# Shaping a nanobody against a Lewinellaceae methyltransferase

The target is a methyltransferase from Lewinellaceae: MLNATLPPPPPHYNRLATLCVVNGFTMPSALPEGQLLRTLVASKPGGNILELGTGMGLSLAWMVDGLRGGASILSLDNDTQLVDIVSAEIQNPDVTILTVDGDAWIQQYDGPKFDLIFADTWPGKYRFLEETIDLLAPGGLYVADDMNEQANWPEGHAEKAAKLIETLIDHPKLDCTYLDWSTGVILGTRL

The starting nanobody, numbered sequentially like the target, is: QVQLVQSGGGLVQAGGSLRLSCAASVRLLDLLLIGWYRQAPGKQRELVADILPDGFTIYADSGKGRFTISRDNAKNTVYLQMNRLKPEDTAVYYCHAVYWYDLNNRAWGQGTQVTVSS

Modelled complex:
């Protein structure tokens, strides 16, 4: 059923995915998680969206396809080469892609709160989690993927991921659900 | 799984031409891309050319202007026309395909030797 009538990929996705393949970048991509991200972004009309970890923009392409009502995305990565590639492909006035140090940015940000944060890197997941949760508006969503053990993970990473899941499930500022689905997904609502 | 069956190749004099073919077990329009990589002795496998479902093409600098990738959607087959061949084009040429919805599901053909004598 699911594979019989797949939706088309969002704009920019095929171009960015091709650049991943051609340049040998190792970028995990899961179709169901992209669709989920698009749906979650669509639930925030006019909202402020943060992505921590632009990567090659595959998830970003899905999230851009979810924008409505004047919503905007700020996407951050510490790799200038990746930011330049993705910025050249995704030229949208509602999308800002910046090269920054994630740890420093999270600690220094003093602007409007976010309605959704997709945490795709160590800053905002394994480092500065509390500060990242504090960037969410009440009712805002914290989203993280890659929470299930995979064969290519470095030694000790499975323990870190399990501990992060425990922390988020028990977190006093979030109402979290762990989805044992796809790569493992956390959805948390800021209380 | 995508199965890729290659044909063509062989020995050719410098300045000559060869045409490589790659037949896919799926519709070409269901792929993110399909094309060729090559691997010369002692070197890493490198991109030669790719073609996307909308007809967009990508060429590596080494063959640009001399190599042309094309397709026949009815036969699920892509072709690499290689003109003005040089000894440095000698390599094993591999057909390569990727599904758009699963970038980890990559397929490779069996490889075709191309040898260009001086």
């Amino acid at each position: 059923m699911l594979n019989a009538t797949l939706p088309p990929p969002p704009p920019h996705y095929n171009r960015l995915a091709t650049l991943c393949v051609v340049n040998g970048f190792t970028m995990p991509s899961a179709l169901p998680e992209g669709q989920l991200l698009r749906t979650l972004v669509a639930s925030k009309p006019g909202g402020n969206i943060l992505e921590l970890g632009t990567g090659m923009g595959l998830s970003l392409a899905w999230m851009v396809d979810g924008l409505r009502g004047g919503a905007s995305i700020l996407s951050l990565d510490n790799d200038t080469q990746l930011v330049d590639i993705v910025s050249a492909e995704i030229q949208n006035p509602d999308v800002t892609i910046l090269t920054v140090d994630g740890d420093a940015w999270i600690q220094q940000y003093d602007g409007p709160k976010f309605d959704l944060i997709f945490a795709d890197t160590w800053p905002g997941k394994y480092r500065f989690l509390e500060e990242t949760i504090d960037l969410l508006a009440p009712g805002g969503l914290y989203v993280a993927d890659d929470m299930n053990e995979q064969a290519n993970w470095p030694e000790g990473h499975a323990e870190k991921a399990a501990k992060l899941i425990e922390t988020l499930i028990d977190h006093p500022k979030l109402d979290c659900t762990y989805l044992d689905w796809s790569t493992g997904v956390i959805l948390g609502t800021r209380l | 799984q995508v199965q890729l069956v290659q044909s063509g190749g062989g020995l050719v004099q410098a300045g000559g031409s060869l045409r490589l073919s790659c037949a896919a077990s799926v519709r070409l329009l269901d792929l993110l891309l399909i094309g060729w990589y090559r691997q010369a002795p002692g070197k890493q496998r490198e991109l030669v050319a790719d073609i996307l479902p909308d007809g967009f093409t990508i060429y590596a600098d080494s063959g640009k202007g001399r190599f042309t990738i094309s397709r026949d959607n009815a036969k699920n087959t892509v072709y690499l026309q290689m003109n003005r061949l040089k000894p440095e084009d000698t390599a094993v040429y591999y057909c390569h395909a990727v599904y758009w919805y699963d970038l980890n599901n990559r397929a490779w053909g069996q490889g075709t030797q191309v040898t260009v004598s001086s």

Every structure and outcome here is a computational prediction, and none has been measured.

## The nanobody's three CDR loops

Consider L52Y+Y101W. Relative to the starting design, predicted affinity is lowered. The swaps put larger aromatic side chains into CDR2 and CDR3, but neither design settles into a reliable position on the target, so there are no contacts to explain the drop. The starting design remains the running best.

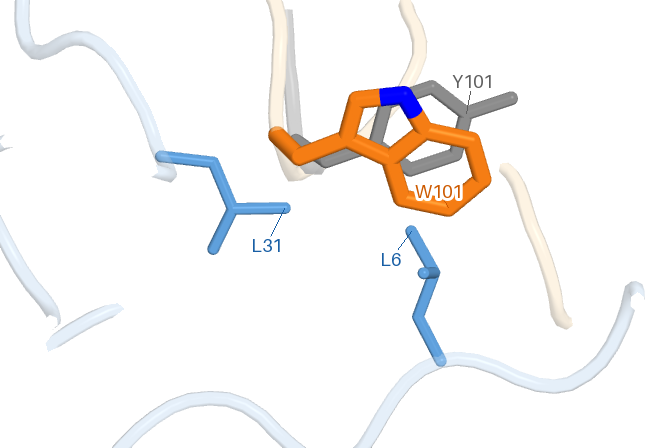
Y101W near target Leu6 and Leu31, with the old side chain in gray, the new one in orange and target residues in blue. These views use one predicted model apiece and draw its polar contacts as dashes; some don't hold up in repeat predictions, and the text doesn't count them.

If the binder undergoes D30I+P53W, its complex with the target is predicted to form more readily. A dependable binding pose now emerges. Binder Trp53 in CDR2 lies against Asn14 and Arg15 on a target helix, while Ile30 in CDR1 grazes the target's loop residue Leu6. A broad indole suits those polar side chains, and isoleucine is a more natural neighbor for leucine than aspartate is. Either swap could be responsible, and both enter the running best.

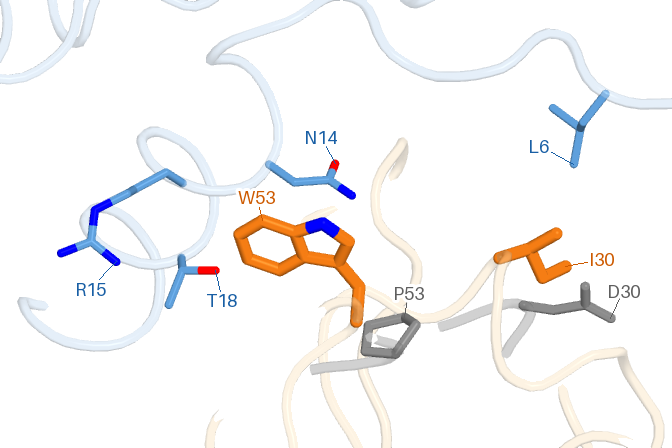
D30I+P53W with target Leu6, Asn14, Arg15 and Thr18.

Now, when it comes to W53P+G55D, predicted binding gets worse. Restoring proline gives up the contact with target Asn14 and Arg15, and binder Asp55, like the glycine before it, finds no lasting partner. Over in CDR3, Leu103 also comes away from target Val21. Losing the indole is a plausible cause, though the aspartate may contribute.

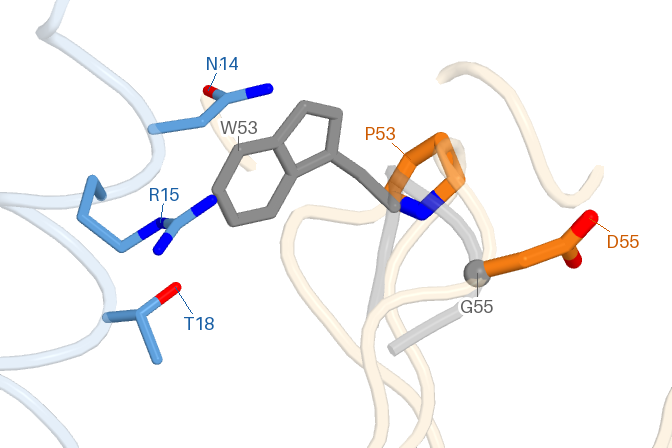
W53P+G55D with target Asn14, Arg15 and Thr18.

## The helix face around target Ala17 and Val21

Predicted affinity for the L32Q+L33R+N104L variant goes down sharply. In the running best, binder Leu32 rests on target Asn14, Ala17 and Thr18, Leu33 skims Val21, and Asn104 skims Thr26. The candidate has no reliable pose. Bringing an amide and a charge to a partly nonpolar helix face may be costly, but the three swaps cannot be separated.

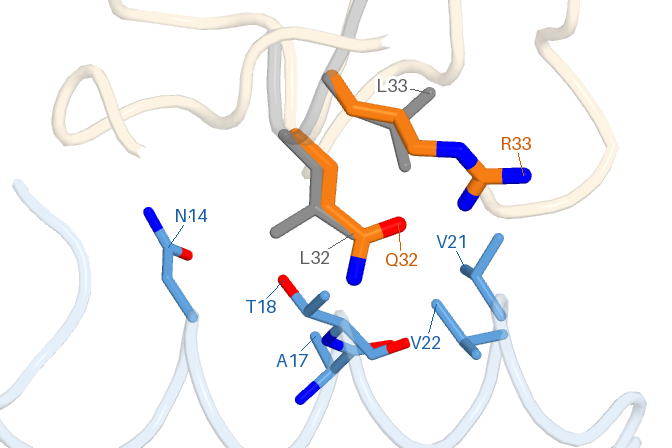
L32Q+L33R laid onto the earlier pose, with target Asn14, Ala17, Thr18, Val21 and Val22.

If we introduce L103F+R106L, what we expect to see is much looser binding. Binder Leu103 had been nestled against target Ala17 and Val21, with Arg106 just reaching Val21. Both replacements are hydrophobic and look reasonable for these neighbors, yet the pose becomes uncertain. The old contacts do not tell us why.

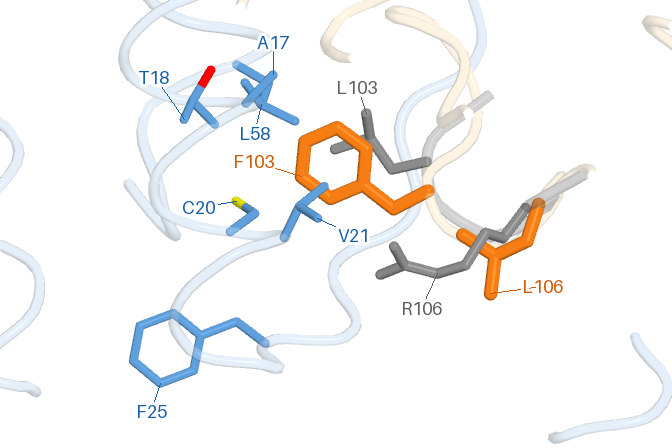
L103F+R106L laid onto the earlier pose, with target Ala17, Thr18, Cys20, Val21, Phe25 and Leu58.

Per the predictions, L33Y+W53Y+L103Q appears to compromise binding severely. The candidate cannot be placed with confidence after three contacts change at once. Binder position 33 gains bulk beside target Val21, position 53 offers Asn14 and Arg15 a smaller ring, and position 103 turns polar against Ala17 and Val21. Any of these could spoil the fit.

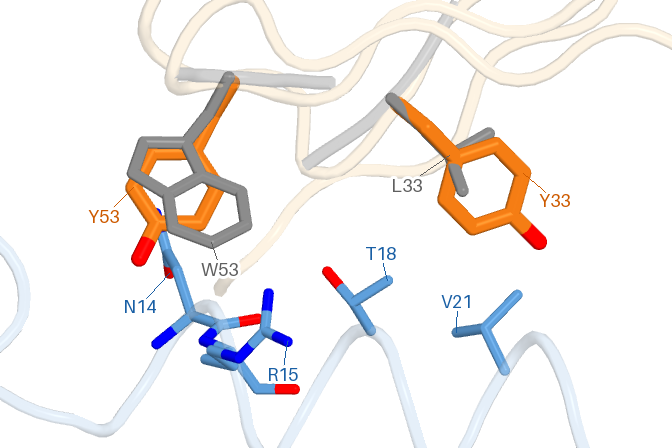
L33Y+W53Y laid onto the earlier pose, with target Asn14, Arg15, Thr18 and Val21.

Consider L29D+I30D+W53A. Relative to the running best, modelled affinity is lowered. Binder Ala53 no longer reaches target Asn14 and Arg15, and Asp30 loses the light touch that isoleucine had on Leu6. Position 29 has no consistent contact as either residue. The two lost contacts seem the likeliest explanation, and the running best still carries only D30I+P53W.

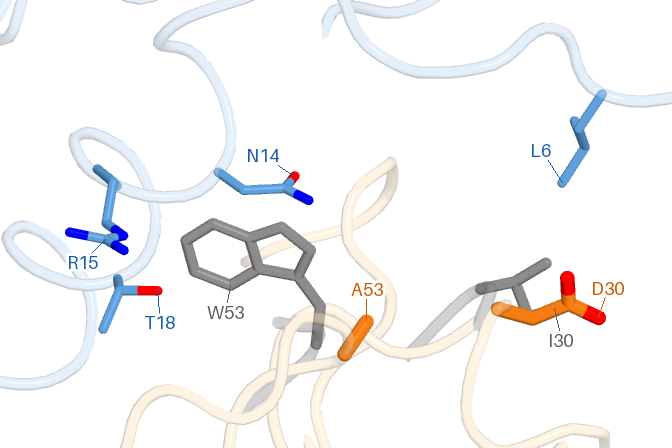
I30D+W53A with target Leu6, Asn14, Arg15 and Thr18.

If the binder undergoes L29D+V98L+Y99V, the complex is expected to form more readily. In CDR3, Val98 only brushed target Val21, whereas the longer Leu98 sits firmly against it, although binder Leu103 gives up its own contact with that valine. Positions 29 and 99 have no steady target partner before or after. The closer hydrophobic fit at 98 is an appealing explanation, but indirect effects from the other swaps remain possible. All three are carried forward.

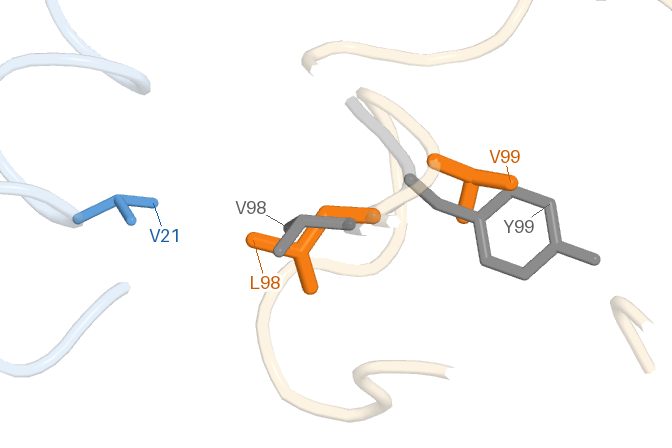
V98L+Y99V with target Val21.

Now, when it comes to L33A+D102T+R106K, predicted binding gets far worse. Binder Leu33 and Arg106 each lightly touched target Val21, and Asp102 had no regular contact. With shorter side chains at 33 and 106, the candidate has no trustworthy pose. Less cover for Val21 may matter, though such faint contacts hardly account for so large a fall.

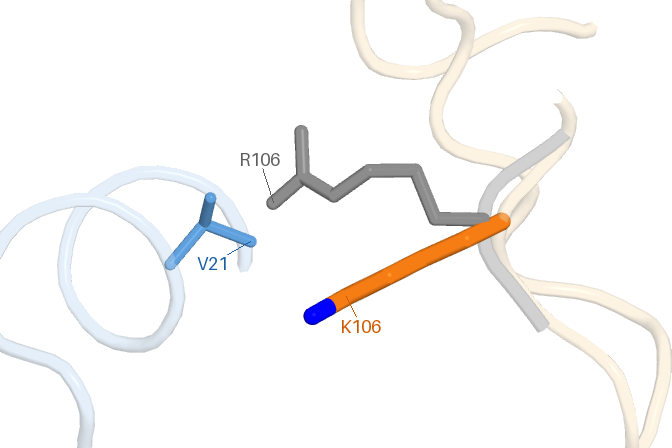
R106K laid onto the earlier pose, with target Val21.

## The target loops around Leu6 and Met27

Predicted affinity for the D102T+N104K variant goes down steeply. This time the nanobody keeps a defined position. Binder Thr102 makes a new glancing contact with target Ser29, and Lys104 skims Pro28 where asparagine skimmed Met27. These small shifts leave the loss unexplained. D102T is common to this candidate and the previous one, which casts suspicion on it without isolating it.

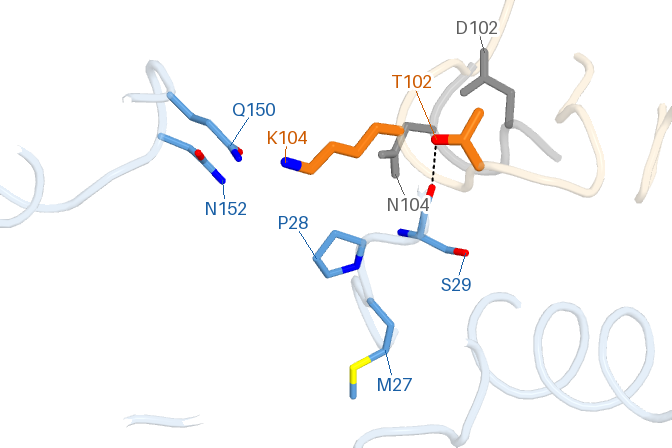
D102T+N104K with target Met27, Pro28, Ser29, Gln150 and Asn152.

If we introduce Y101D+D102I, what the model shows is much looser binding. Binder Tyr101 had lain against target Leu6 and Leu31, while Asp102 had no stable partner, and the candidate lacks a convincing pose. Aspartate is short and charged, so it is probably a poor substitute for a ring between leucines. Asp102 has also been removed again, and might matter to the shape of CDR3.

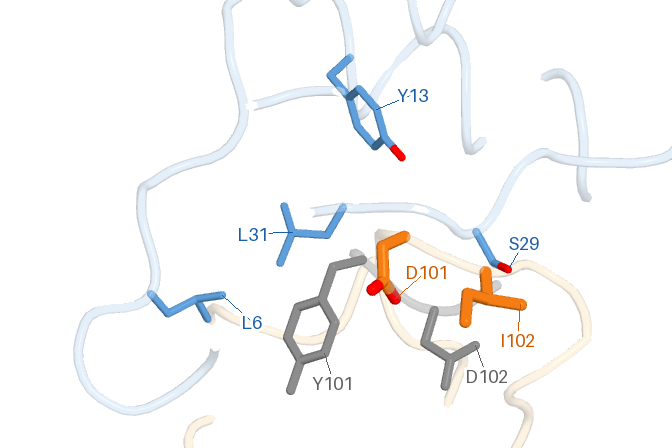
Y101D+D102I laid onto the earlier pose, with target Leu6, Tyr13, Ser29 and Leu31.

Per the predictions, I30D+W53P+G55D appears to compromise binding badly. In the running best, binder Ile30 now sits snugly on target Leu6, Trp53 covers Asn14 and Arg15, and Gly55 has no steady contact. The candidate returns positions 30 and 53 to their starting residues and, like the starting design, has no clear pose. Leu98 evidently cannot make up for these swaps.

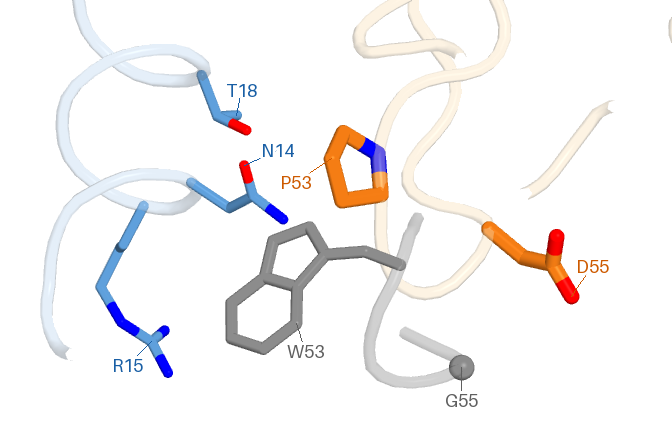
W53P+G55D with target Asn14, Arg15 and Thr18.

## Between the target helices and the Met27 loop

Consider L33I+F56L+L103F. Relative to the running best, computed affinity is raised. Binder Ile33 presses against target Val21, which leucine only grazed. Leu103 had contacted target Ala17 and Met27, while Phe103 spans Ala17, Cys20, Val21 and Leu58, a nonpolar patch well suited to a large ring. Position 56 has no steady contact either way, and the unchanged binder Asn104 gains a hydrogen bond to the backbone of target Met27.

All three swaps join the running best. L103F also appeared in a candidate that fared much worse, paired with R106L on an earlier design, so its value may depend on the residues around it.

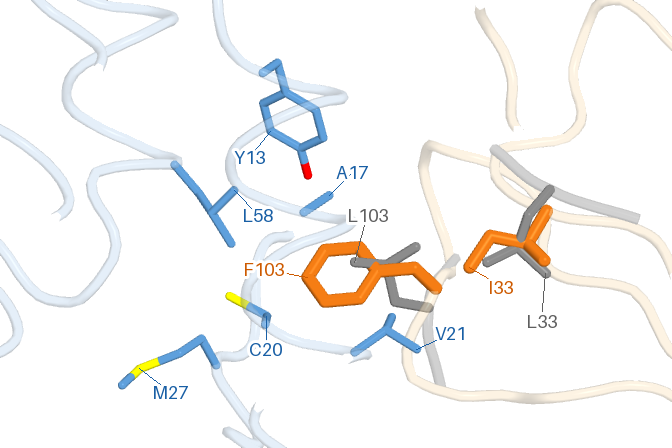
L33I+L103F with target Tyr13, Ala17, Cys20, Val21, Met27 and Leu58.

If the binder undergoes I30D+Y101F+N104W, the complex is predicted to form far less readily. Binder Asp30 keeps only a faint touch on target Leu6, while Phe101 contacts Leu6 and Leu31 just as tyrosine did. Trp104 leans on target Pro28 and Ser29 but gives up the hydrogen bond to Met27. That lost bond and the weaker contact at 30 could both contribute.

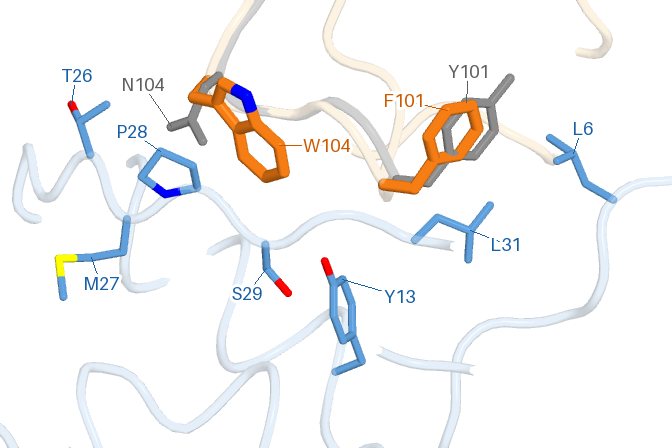
Y101F+N104W with target Leu6, Tyr13, Thr26, Met27, Pro28, Ser29 and Leu31.

## Around target Tyr13, Asn14 and Leu31

Now, when it comes to I30P+L32F+W53L, modelled binding gets much worse. Before the swaps, binder Ile30 meets target Leu6, Leu32 meets Asn14 and Ala17, and Trp53 covers Asn14, Arg15 and Thr18. Afterward, the pose is unresolved. All the replacements are nonpolar, so shape may be the problem: proline constrains the backbone, phenylalanine needs more room, and leucine covers less surface than tryptophan.

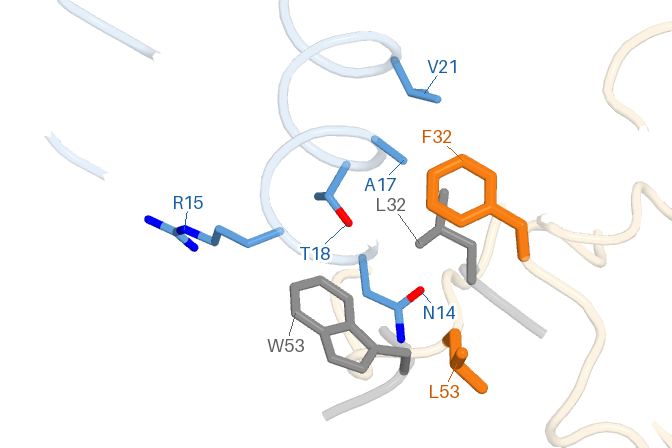
L32F+W53L with target Asn14, Arg15, Ala17, Thr18 and Val21.

Predicted affinity for the L32H+W100F variant goes down a long way. Binder Trp100 had been settled among target Pro8, Pro9, Tyr13, Leu31 and Trp62, with Leu32 against Asn14 and Ala17. The candidate has no dependable pose. Phenylalanine may underfill that hydrophobic, ring-rich site, and histidine brings a polar ring beside target Ala17, but the blame cannot be divided.

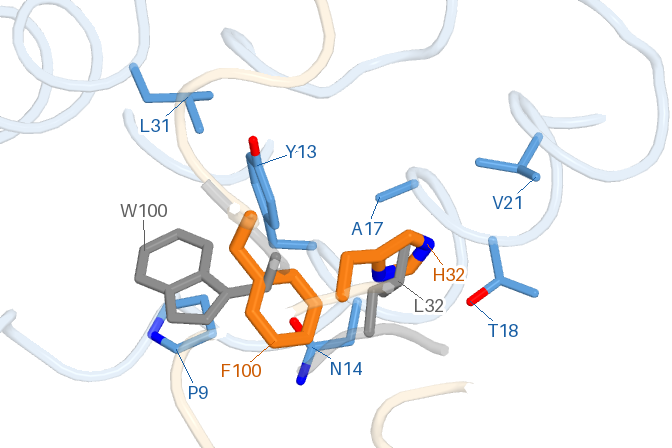
L32H+W100F with target Pro9, Tyr13, Asn14, Ala17, Thr18, Val21 and Leu31.

If we introduce L52M+Y101W+N104E, what we expect is far looser binding. Binder Met52 brushes target Thr18 as leucine did, and Trp101 still lies against Leu6 and Leu31. Glu104 keeps a hydrogen bond to the Met27 backbone and adds contact with Thr26 and Pro28. The contacts therefore do not explain the drop, although partly burying a new charge is one possible cost.

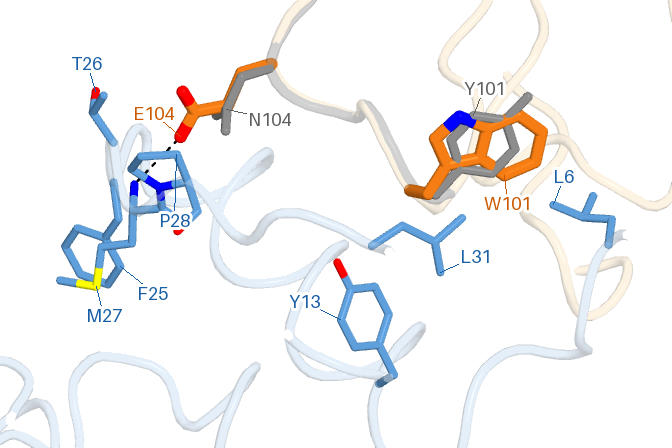
Y101W+N104E with target Leu6, Tyr13, Phe25, Thr26, Met27, Pro28 and Leu31.

## The whole interface

The best design overall carries L29D+D30I+L33I+P53W+F56L+V98L+Y99V+L103F. It is predicted to bind far better than the starting nanobody, with a confidently modelled interface.

Its sequence is: QVQLVQSGGGLVQAGGSLRLSCAASVRLDILLIIGWYRQAPGKQRELVADILWDGLTIYADSGKGRFTISRDNAKNTVYLQMNRLKPEDTAVYYCHALVWYDFNNRAWGQGTQVTVSS

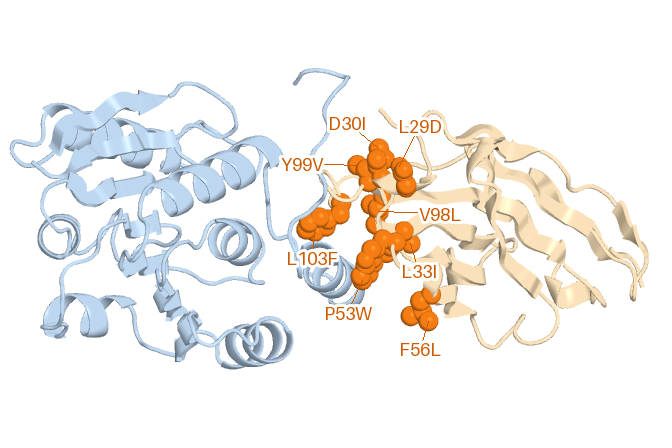
The final complex, with the target in pale blue, the binder in pale orange and side chains that differ from the start as orange spheres.

The predictions favor a largely hydrophobic interface built around CDR3. Binder Trp100 supplies a large aromatic side chain for target Pro8, Pro9, Tyr13, Leu31 and Trp62. Tyr101 lays a ring against target Leu6 and Leu31, and Phe103 covers Ala17, Cys20, Val21 and Leu58. At binder position 104, a small neutral asparagine hydrogen-bonds to the target's Met27 backbone.

Around that core, the favored side chains are branched and aliphatic: binder Ile33 and Leu98 against target Val21, Leu32 against Asn14 and Ala17, and Ile30 against Leu6. Binder Trp53 adds a broad ring across target Asn14, Arg15 and Thr18.

The predictions disfavor candidates that shrink either of those tryptophans, put polar or charged residues at the hydrophobic contacts, or replace binder Leu32, Tyr101, Asp102, Asn104 or Arg106. Because every swap came with others, these preferences describe combinations, and no single residue's contribution is established.